# Fitting a minibinder to an IS200-like transposase domain

This site asks a binder to satisfy two kinds of chemistry at once. Glutamines and acidic side chains need polar partners if they are to give up water, while nearby tryptophan, tyrosine and leucine offer nonpolar surface. The target is a transposase IS200-like domain-containing protein from Planctomycetota.

Target sequence: MKPRRVDDAPYVHFVTLSCYHRRKLLTRDQPKRILLGVLADELERHQARCAGFVIMQDHVHILLWLPVIQQLSRFMQLWKGRSSRNIKNYFAESAPAYQSEISARDPIWQVRYYSFEIYSDQKLQEKLQYLHLNPVRAGLAKKAVDWRWSSARWYEQGRTVGVPISWVQ

Starting binder: MIFISDEELKELEKEKDKIIKKHPELKQRLNYIFYLFKTQLEKVGNGYIISTEKYIAFLELFIRIVNE

The two are predicted to dock like this:
């Protein structure tokens, strides 16, 4: 019942997914690689498009387009579930002292994600800049393109970034 | 410091749009870098000022994308 047709729907969803209890579970490279690999697979399965992303140490922002109305909750359920399982397996196998404290009963992600809708190209560009500057504002990088875990390098340098970046025009 | 008149910015936007018409695959990247460029402009009278360093960086990026 909520938006049943894309012609009055947003261009993309701006989605924020946070780690359980704000834990910095994404500081190592492999959890980020797992997250992007599952994302790329779910994008293909749902015929969805990612217009941009950033992975921070304890949260992720993505700009996501979906062809089917009300598909977001299912997409997020699958992406969160599969990434959580695979990241937990990585931690169990790689048993670093800090990472070994993650209980098998604790999730990787907070239960709820936040999202809002973007209806214009202008707002899309604004949120892309916001995403790409997030690591700079957090002191993790000097320039957006210095943070390899966002779409900045695709936009500014044409480099692959771990998921396909595309847009529905 | 570089001064860019209102008219010069409009002509640059027209050039971007012409390139996108010929090469639609560049739309997302060109629109994004132009957005970034415009956020660096400071309004002064009938135009804008921007540091020479930032203007050169924008031009180099624009040319690189167009020539890929």
């Amino acid at each position: 019942m909520k938006p049943r047709r894309v012609d009055d729907a947003p261009y993309v969803h701006f989605v924020t997914l946070s780690c359980y209890h704000r834990r910095k579970l994404l500081t190592r490279d492999q959890p980020k690689r797992i997250l992007l690999g599952v994302l790329a697979d779910e994008l293909e399965r749902h015929q969805a498009r990612c217009a941009g992303f950033v992975i921070m140490q304890d949260h992720v922002h993505i700009l996501l387009w979906l062809p089917v109305i009300q598909q977001l909750s299912r997409f997020m359920q699958l992406w969160k579930g599969r990434s959580s399982r695979n990241i937990k397996n990585y931690f169990a196998e790689s048993a670093p002292a800090y990472q070994s404290e993650i209980s098998a009963r604790d999730p990787i992600w907070q239960v709820r994600y936040y999202s809002f809708e973007i209806y214009s190209d202008q707002k899309l560009q604004e949120k892309l800049q916001y995403l790409h500057l997030n690591p700079v504002r957090a002191g993790l990088a000097k320039k957006a393109v210095d943070w390899r875990w966002s779409s900045a390098r695709w936009y500014e340098q044409g480099r692959t970034v771990g998921v396909p970046i595309s847009w529905v025009q | 410091m570089i001064f860019i008149s209102d008219e010069e910015l409009k002509e640059l936007e027209k050039e971007k749009d012409k390139i996108i018409k010929k090469h639609p695959e560049l739309k997302q990247r060109l629109n994004y870098i132009f957005y970034l460029f415009k956020t660096q402009l400071e309004k002064v009278g009938n135009g804008y000022i921007i540091s020479t360093e930032k203007y050169i960086a924008f031009l180099e990026l624009f040319i690189r994308i167009v020539n890929e």

All structures and binding effects described here are computed, not measured.

The binder has 68 residues, so every residue numbered above that belongs to the target. Its second helix supplies most of the starting contacts. Each step makes replacements in the incumbent, the best design so far, and they carry forward only where stated.

## Step 1: I33L and E68R

Problem. Ile33 in helix 2 grazes target Tyr155, and the terminal Glu68 grazes Gln157. What follows from reshaping one and reversing the other's charge?

Solution. Predicted binding is essentially unchanged, and the incumbent stays. Neither new residue holds a steady contact, suggesting that the original ones contribute little.

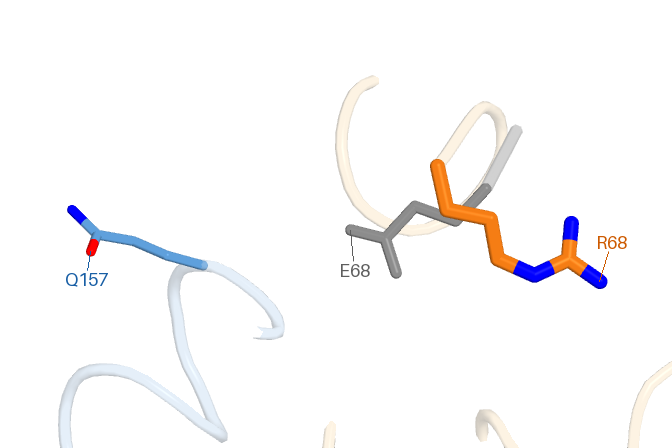
E68R with target Gln157, showing the old side chain in gray, the new in orange and the target in blue. Each close-up shows one of several predicted models, with close polar atoms joined by dashes; a bond that most other predictions lack is treated as absent in the text.

## Step 2: Y35H and T39S

Problem. In helix 2, Tyr35 lies against target Gln122, Gln125, Glu126 and Gln129, while Thr39 just reaches Gln129. How do smaller side chains fare?

Solution. Predicted affinity is about level, so neither is kept. His35 covers the same residues except Gln122, and both it and Ser39 hydrogen-bond to Gln129. These bonds may offset the lost packing.

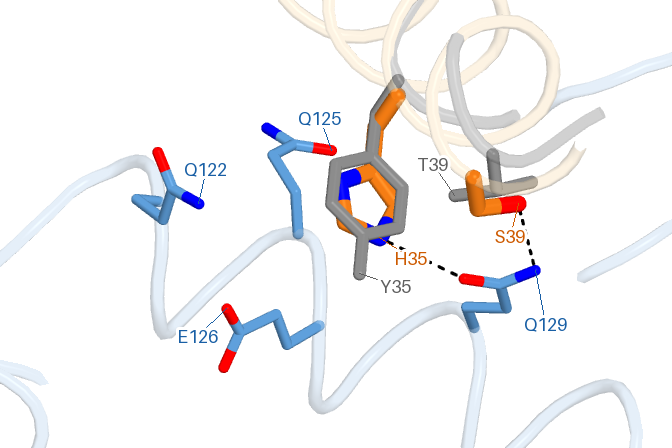
Y35H and T39S with target Gln122, Gln125, Glu126 and Gln129.

## Step 3: N31G, Y32E, L36P and E68D

Problem. Tyr32 nestles among target Leu128, Gln129, His132 and Tyr155, hydrogen-bonding to His132. Leu36 meets Gln129, while Asn31 and Glu68 skim Gln125 and Gln157, respectively. What does replacing all four do?

Solution. Predicted binding is greatly reduced, and no reliable pose emerges. Losing the aromatic ring could be responsible, as could putting glycine and proline inside helix 2.

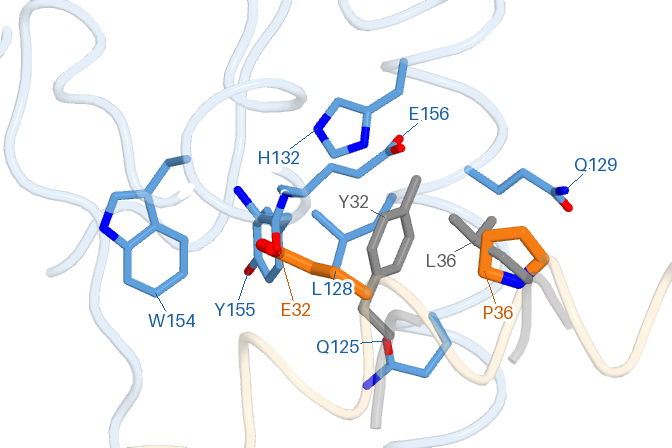
Y32E and L36P laid onto the earlier pose, with target residues including Leu128, Gln129, His132 and Tyr155.

## Step 4: K27M, Y35N, L36E and E68A

Problem. Tyr35 and Leu36 rest on the target's glutamine-rich helix, while Lys27 brushes Gln169 and Glu68 brushes Gln157. How does this set compare?

Solution. Predicted affinity is far lower. The binder's placement is uncertain, perhaps because asparagine and glutamate cannot supply the packing of a ring and a leucine.

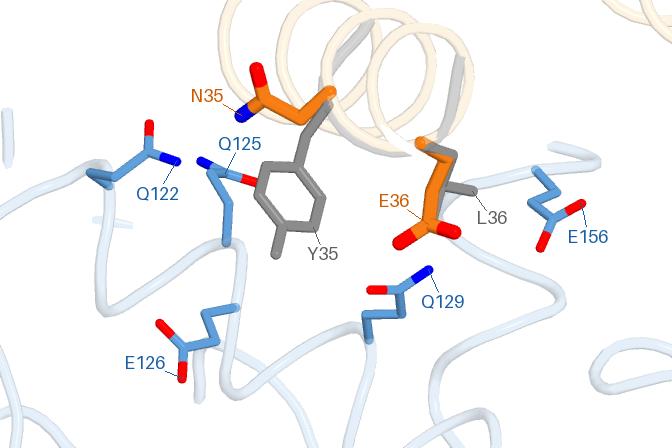
Y35N and L36E laid onto the earlier pose, with target Gln122, Gln125, Glu126, Gln129 and Glu156.

## Step 5: K27E, N31M, Y35R and T39N

Problem. Lys27, Asn31 and Thr39 lightly touch target Gln169, Gln125 and Gln129, respectively. Tyr35 covers Glu126 and nearby glutamines. What happens when all four change?

Solution. The result is much lower predicted affinity, without a dependable pose. Arginine could in principle pair with Glu126 but may substitute poorly for a ring, although any of the four could be responsible.

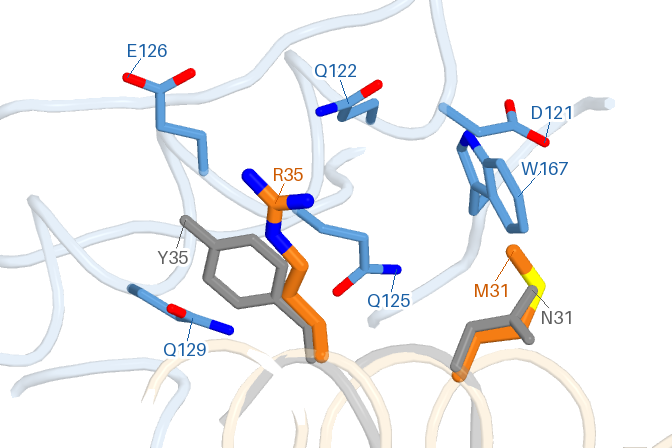
Y35R and N31M with target Asp121, Gln122, Gln125, Glu126, Gln129 and Trp167.

## Step 6: Y35H and L61K

Problem. Tyr35 lies along the glutamine-rich helix, and Leu61 in binder helix 3 leans on target Glu156. What do histidine and lysine do here?

Solution. Predicted binding is improved, and both enter the incumbent. His35 hydrogen-bonds to Gln129, and Lys61 forms a salt bridge with Glu156. Ile33 and Leu36 now also meet Glu156, and Tyr32 gains a backbone hydrogen bond with Gln125. Since Y35H brings no gain alongside T39S, the charge pair is a plausible cause, though L61K is not tested alone.

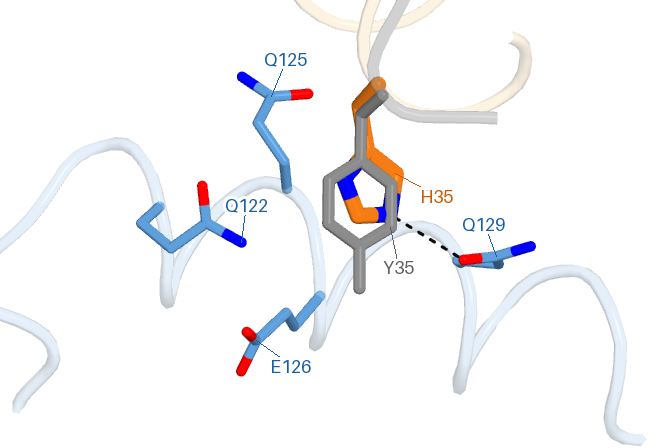
Y35H with target Gln122, Gln125, Glu126 and Gln129.

## Step 7: N31D

Problem. Asn31 sits at the edge of contact with target Asp121 and Gln125. What if its amide becomes a carboxylate?

Solution. Predicted binding is sharply reduced, leaving no trustworthy pose. Repulsion from Asp121 may be the cost, at least with the binder's present arrangement of charges.

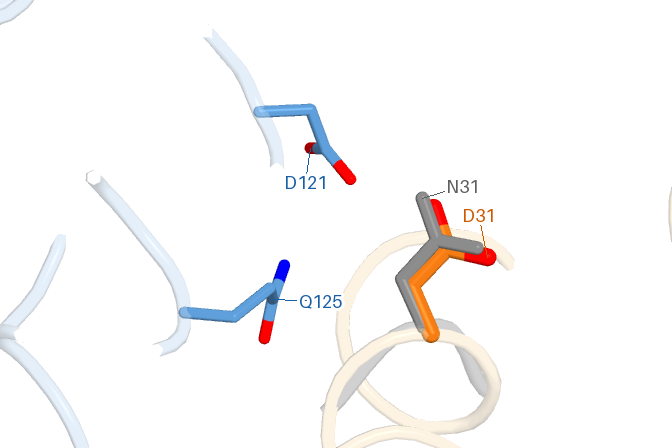
N31D with target Asp121 and Gln125.

## Step 8: Q28H and R29K

Problem. Gln28 contacts target Trp154 and Trp167, hydrogen-bonding to the latter's backbone. Arg29 lies against Trp154 and Tyr155 and bonds to the Trp154 backbone. How do related polar residues compare?

Solution. They give far lower predicted affinity, and the binder cannot be placed reliably. Lysine lacks arginine's flat guanidinium group, and histidine may fit the tryptophans poorly. Either could matter.

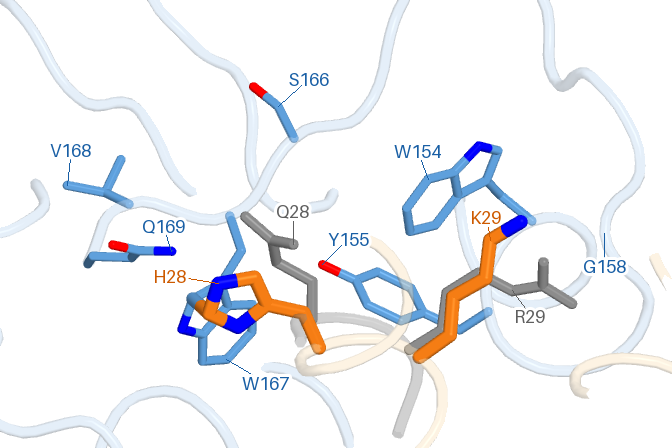
Q28H and R29K with target residues including Trp154, Tyr155 and Trp167.

## Step 9: K27R

Problem. Lys27 in helix 2 rests against the target's terminal Gln169. Does the kind of positive side chain matter?

Solution. Predicted binding is about unchanged, so lysine stays. Arg27 hydrogen-bonds to Gln169 and Asn31 to Asp121, but Arg29 loses its bond to the Trp154 backbone. The gains and loss may cancel.

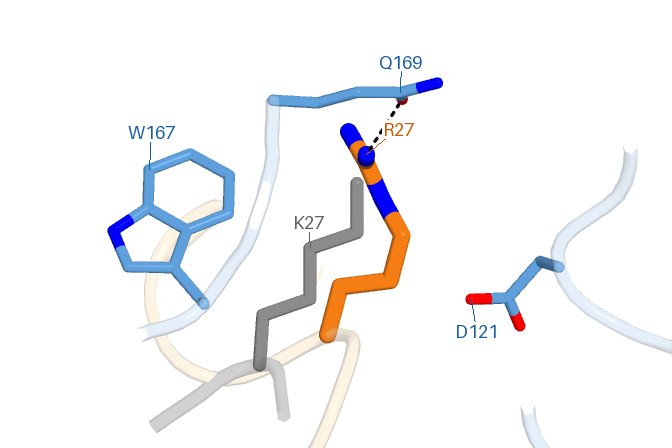
K27R with target Asp121, Trp167 and Gln169.

## Step 10: Q28F, N31P, Y32S and T39Y

Problem. Gln28 meets the target's tryptophan pair, and Tyr32 spans from Gln125 to His132 and Tyr155. Asn31 skims Asp121 and Gln125, and Thr39 skims Gln129. What comes of redistributing rings and adding proline?

Solution. Predicted affinity is much lower, with no convincing pose. Serine probably leaves Tyr32's space unfilled, and proline may distort helix 2, but their effects cannot be separated.

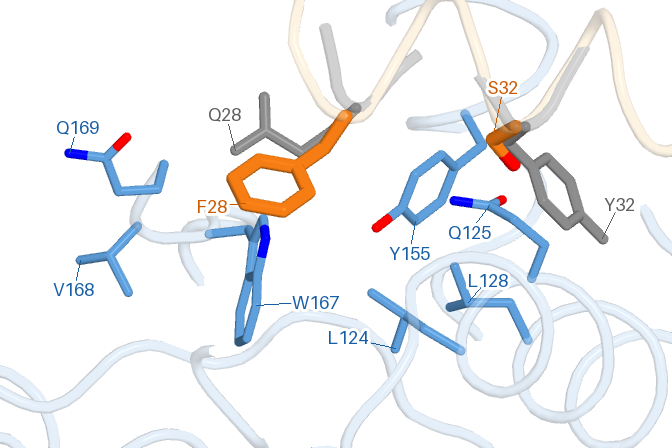
Q28F and Y32S laid onto the earlier pose, with target residues including Leu128, Tyr155 and Trp167.

## Step 11: L36Y and T39N

Problem. Leu36 fits between target Gln129 and Glu156, while Thr39 grazes Gln129. How do a ring and an amide fare?

Solution. Predicted binding is heavily reduced. No clear pose is available to explain it, though tyrosine may be too bulky for leucine's space.

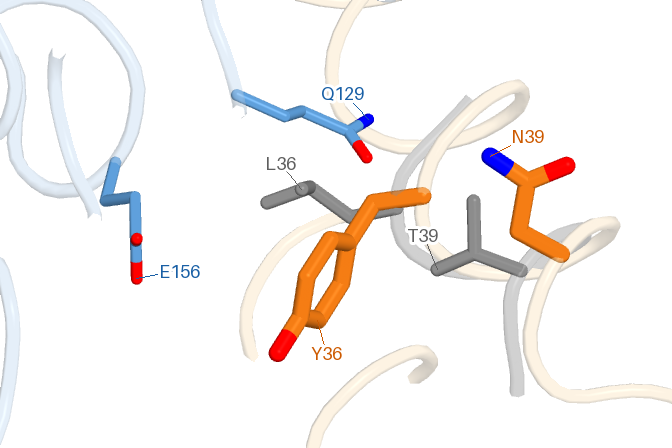
L36Y and T39N with target Gln129 and Glu156.

## Step 12: H35N

Problem. His35 covers target Gln125, Glu126 and Gln129, hydrogen-bonding to the last. What happens with asparagine, another hydrogen-bonding residue?

Solution. This replacement alone makes predicted affinity far lower, and the pose becomes uncertain. Hydrogen-bonding capacity seems insufficient without the flat ring that histidine and tyrosine share.

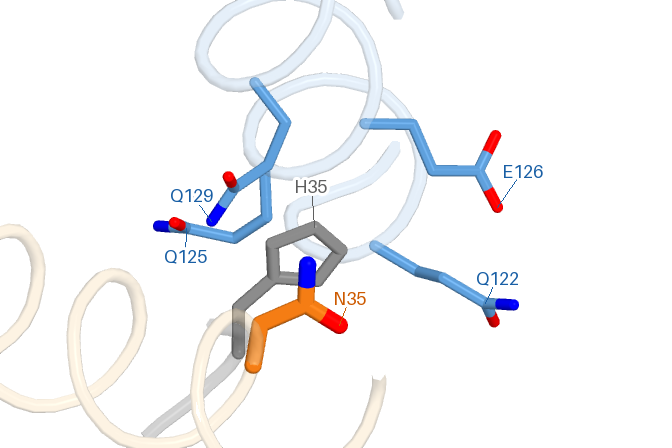
H35N with target Gln122, Gln125, Glu126 and Gln129.

## Step 13: I33W and H35T

Problem. Ile33 touches target Glu156, and His35 sits on Gln125, Glu126 and Gln129. What if the first grows and the second shrinks?

Solution. Predicted binding is strongly reduced, without a settled pose. This fits a need for a ring at position 35, though tryptophan may also crowd the interface.

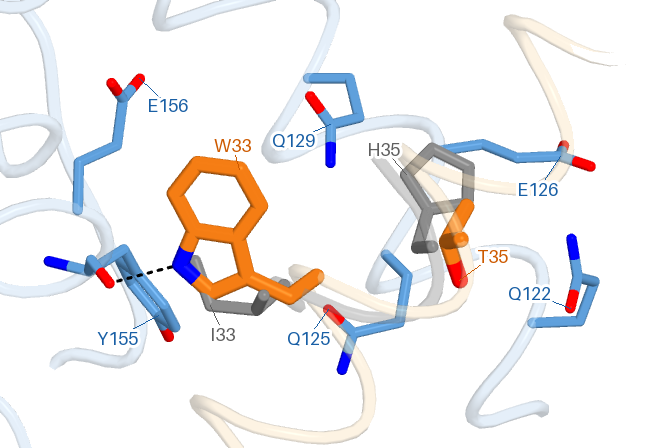
H35T and I33W with target residues including Gln125, Gln129, Tyr155 and Glu156.

## Step 14: Q28P

Problem. Gln28, early in helix 2, lies against target Trp154 and Trp167 and bonds to the Trp167 backbone. How does proline compare?

Solution. Predicted affinity is higher, and Pro28 joins the incumbent. It keeps both tryptophan contacts, although the hydrogen bond and Tyr32's packing against Gln125 disappear. Its compact nonpolar ring probably suits the indoles, and proline is more easily accommodated near a helix's start.

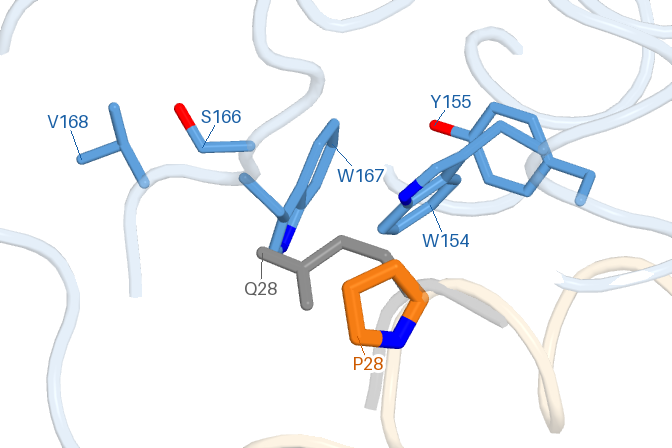
Q28P with target Trp154, Tyr155, Ser166, Trp167 and Val168.

## Step 15: R29Y and N31E

Problem. Arg29 rests on target Trp154 and Tyr155, bonding to both backbones, while Asn31 brushes Asp121 and Gln125. What do tyrosine and glutamate change?

Solution. Predicted binding is roughly unchanged, and the incumbent stands. The binder adopts a different pose in which neither new residue makes steady contact, so the tie says little about their fit in the original one.

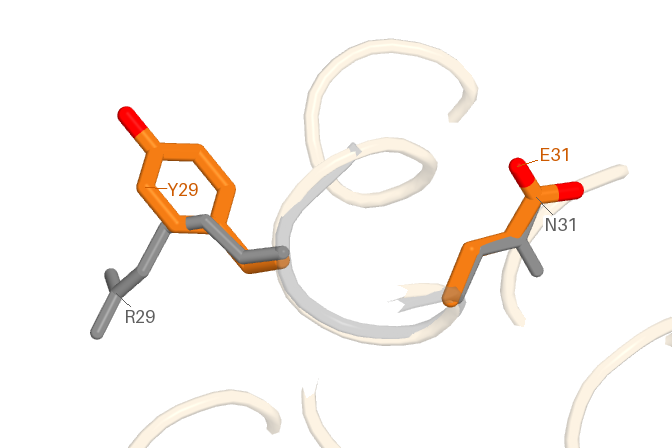
R29Y and N31E, with the old binder laid onto the new pose.

## Step 16: P28R, R29Y, L36T and E68M

Problem. Pro28 and Arg29 cover the target's aromatic patch, Leu36 meets Gln129 and Glu156, and Glu68 skims Gln157. What is the effect of replacing them together?

Solution. Predicted affinity is far lower. The pose shifts, and none of the new residues holds a contact. Removing several packing groups at once is the likely cause.

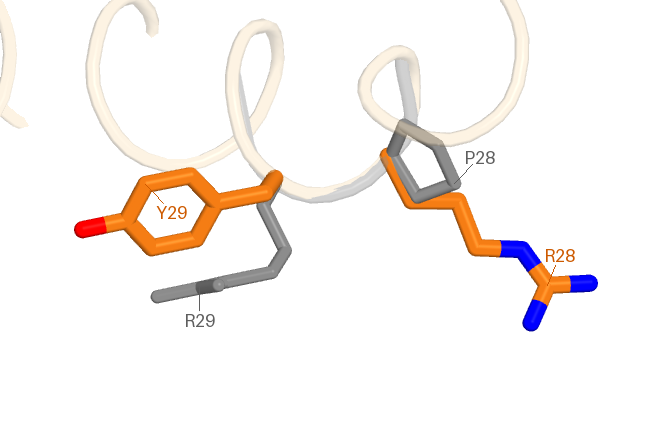
R29Y and P28R, with the old binder laid onto the new pose.

## Step 17: H23N and I63E

Problem. Neither His23, in a binder loop, nor Ile63, in helix 3, steadily touches the target. Does replacing them matter?

Solution. Predicted binding is reduced. The new residues also lack steady contacts, so the interface offers no explanation. Glutamate might disturb the binder's own packing.

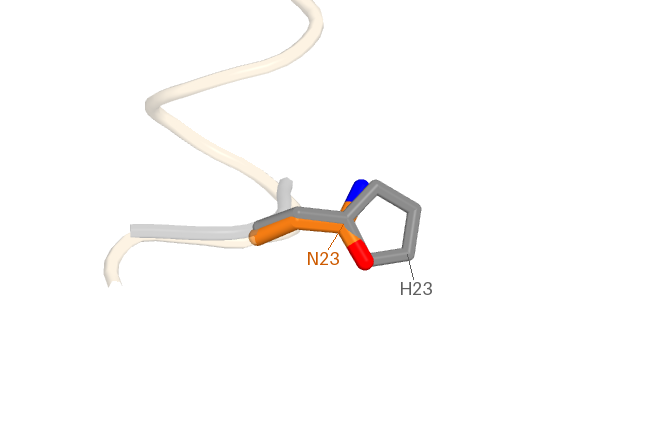
H23N, with no target residue close enough to draw.

## Step 18: E8Q and T52P

Problem. Glu8 in helix 1 and Thr52 in helix 3 make no lasting target contact. What do glutamine and proline bring?

Solution. Predicted binding is improved, and both carry forward. Neither engages the target, so contacts do not explain the gain. Reduced negative charge or a stiffer backbone might contribute.

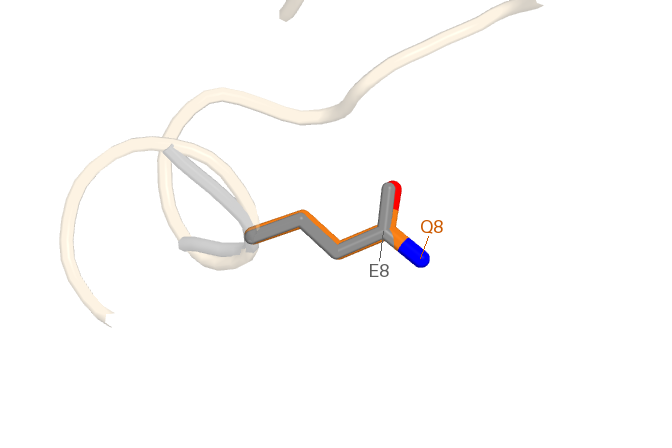
E8Q, with no target residue close enough to draw.

## Step 19: H23N, K27R, N31D and K54D

Problem. Lys27 lies against target Gln169 and bonds to its backbone, while Asn31 grazes Asp121 and Gln125. His23 and helix 3's Lys54 have no steady target partner. How does this combination fare?

Solution. Predicted affinity is higher, and all four are kept. Contacts do not account for it: Arg27 only brushes Gln169, Asn23 and Asp54 hold no contact, and Asp31 sits near the like-charged Asp121. Comparison with step 7 suggests that the effect of N31D depends on the surrounding sequence.

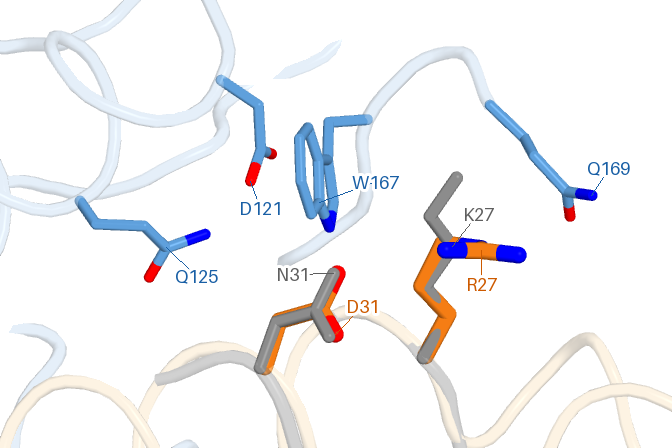
N31D and K27R with target Asp121, Gln125, Trp167 and Gln169.

## The resulting design

The best design carries E8Q, H23N, K27R, Q28P, N31D, Y35H, T52P, K54D and L61K. Its predicted affinity is far higher than the starting binder's, and its interface is modelled with confidence.

Final binder: MIFISDEQLKELEKEKDKIIKKNPELRPRLDYIFHLFKTQLEKVGNGYIISPEDYIAFLEKFIRIVNE

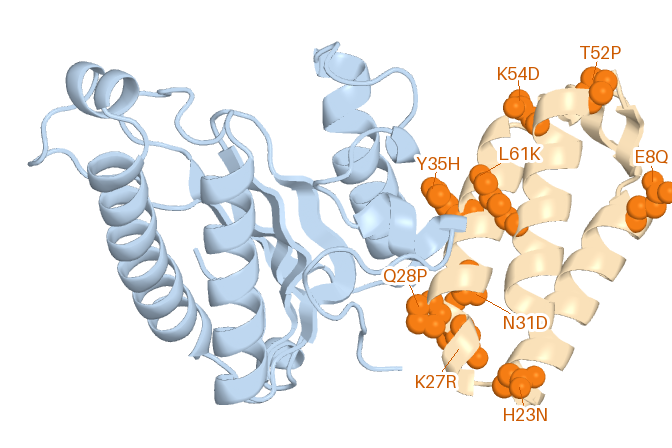
The final complex, with the target pale blue, the binder pale orange and side chains that differ from the start as orange spheres.

## What this target wants

Along the target's glutamine-rich helix, the predictions favor rings at binder positions 32 and 35. Tyr32 reaches Leu128, Gln129, His132 and Tyr155, although it is only ever replaced alongside other residues. Position 35 accepts histidine or tyrosine, whereas asparagine alone greatly reduces predicted binding. Beside them, a medium-sized nonpolar Leu36 spans Gln129 and Glu156.

At the aromatic patch, the predictions favor Pro28 against Trp154 and Trp167. In this pose, Arg29 adds packing and a hydrogen bond to the Trp154 backbone, while a positive Lys61 complements Glu156.

The predictions disfavor designs that remove either ring, put proline in the middle of helix 2 or replace Leu36, though much of that evidence comes from combined replacements. Aspartate at position 31 is risky alone yet tolerated in the final sequence, so edge and distant positions are best judged in the context of the whole binder.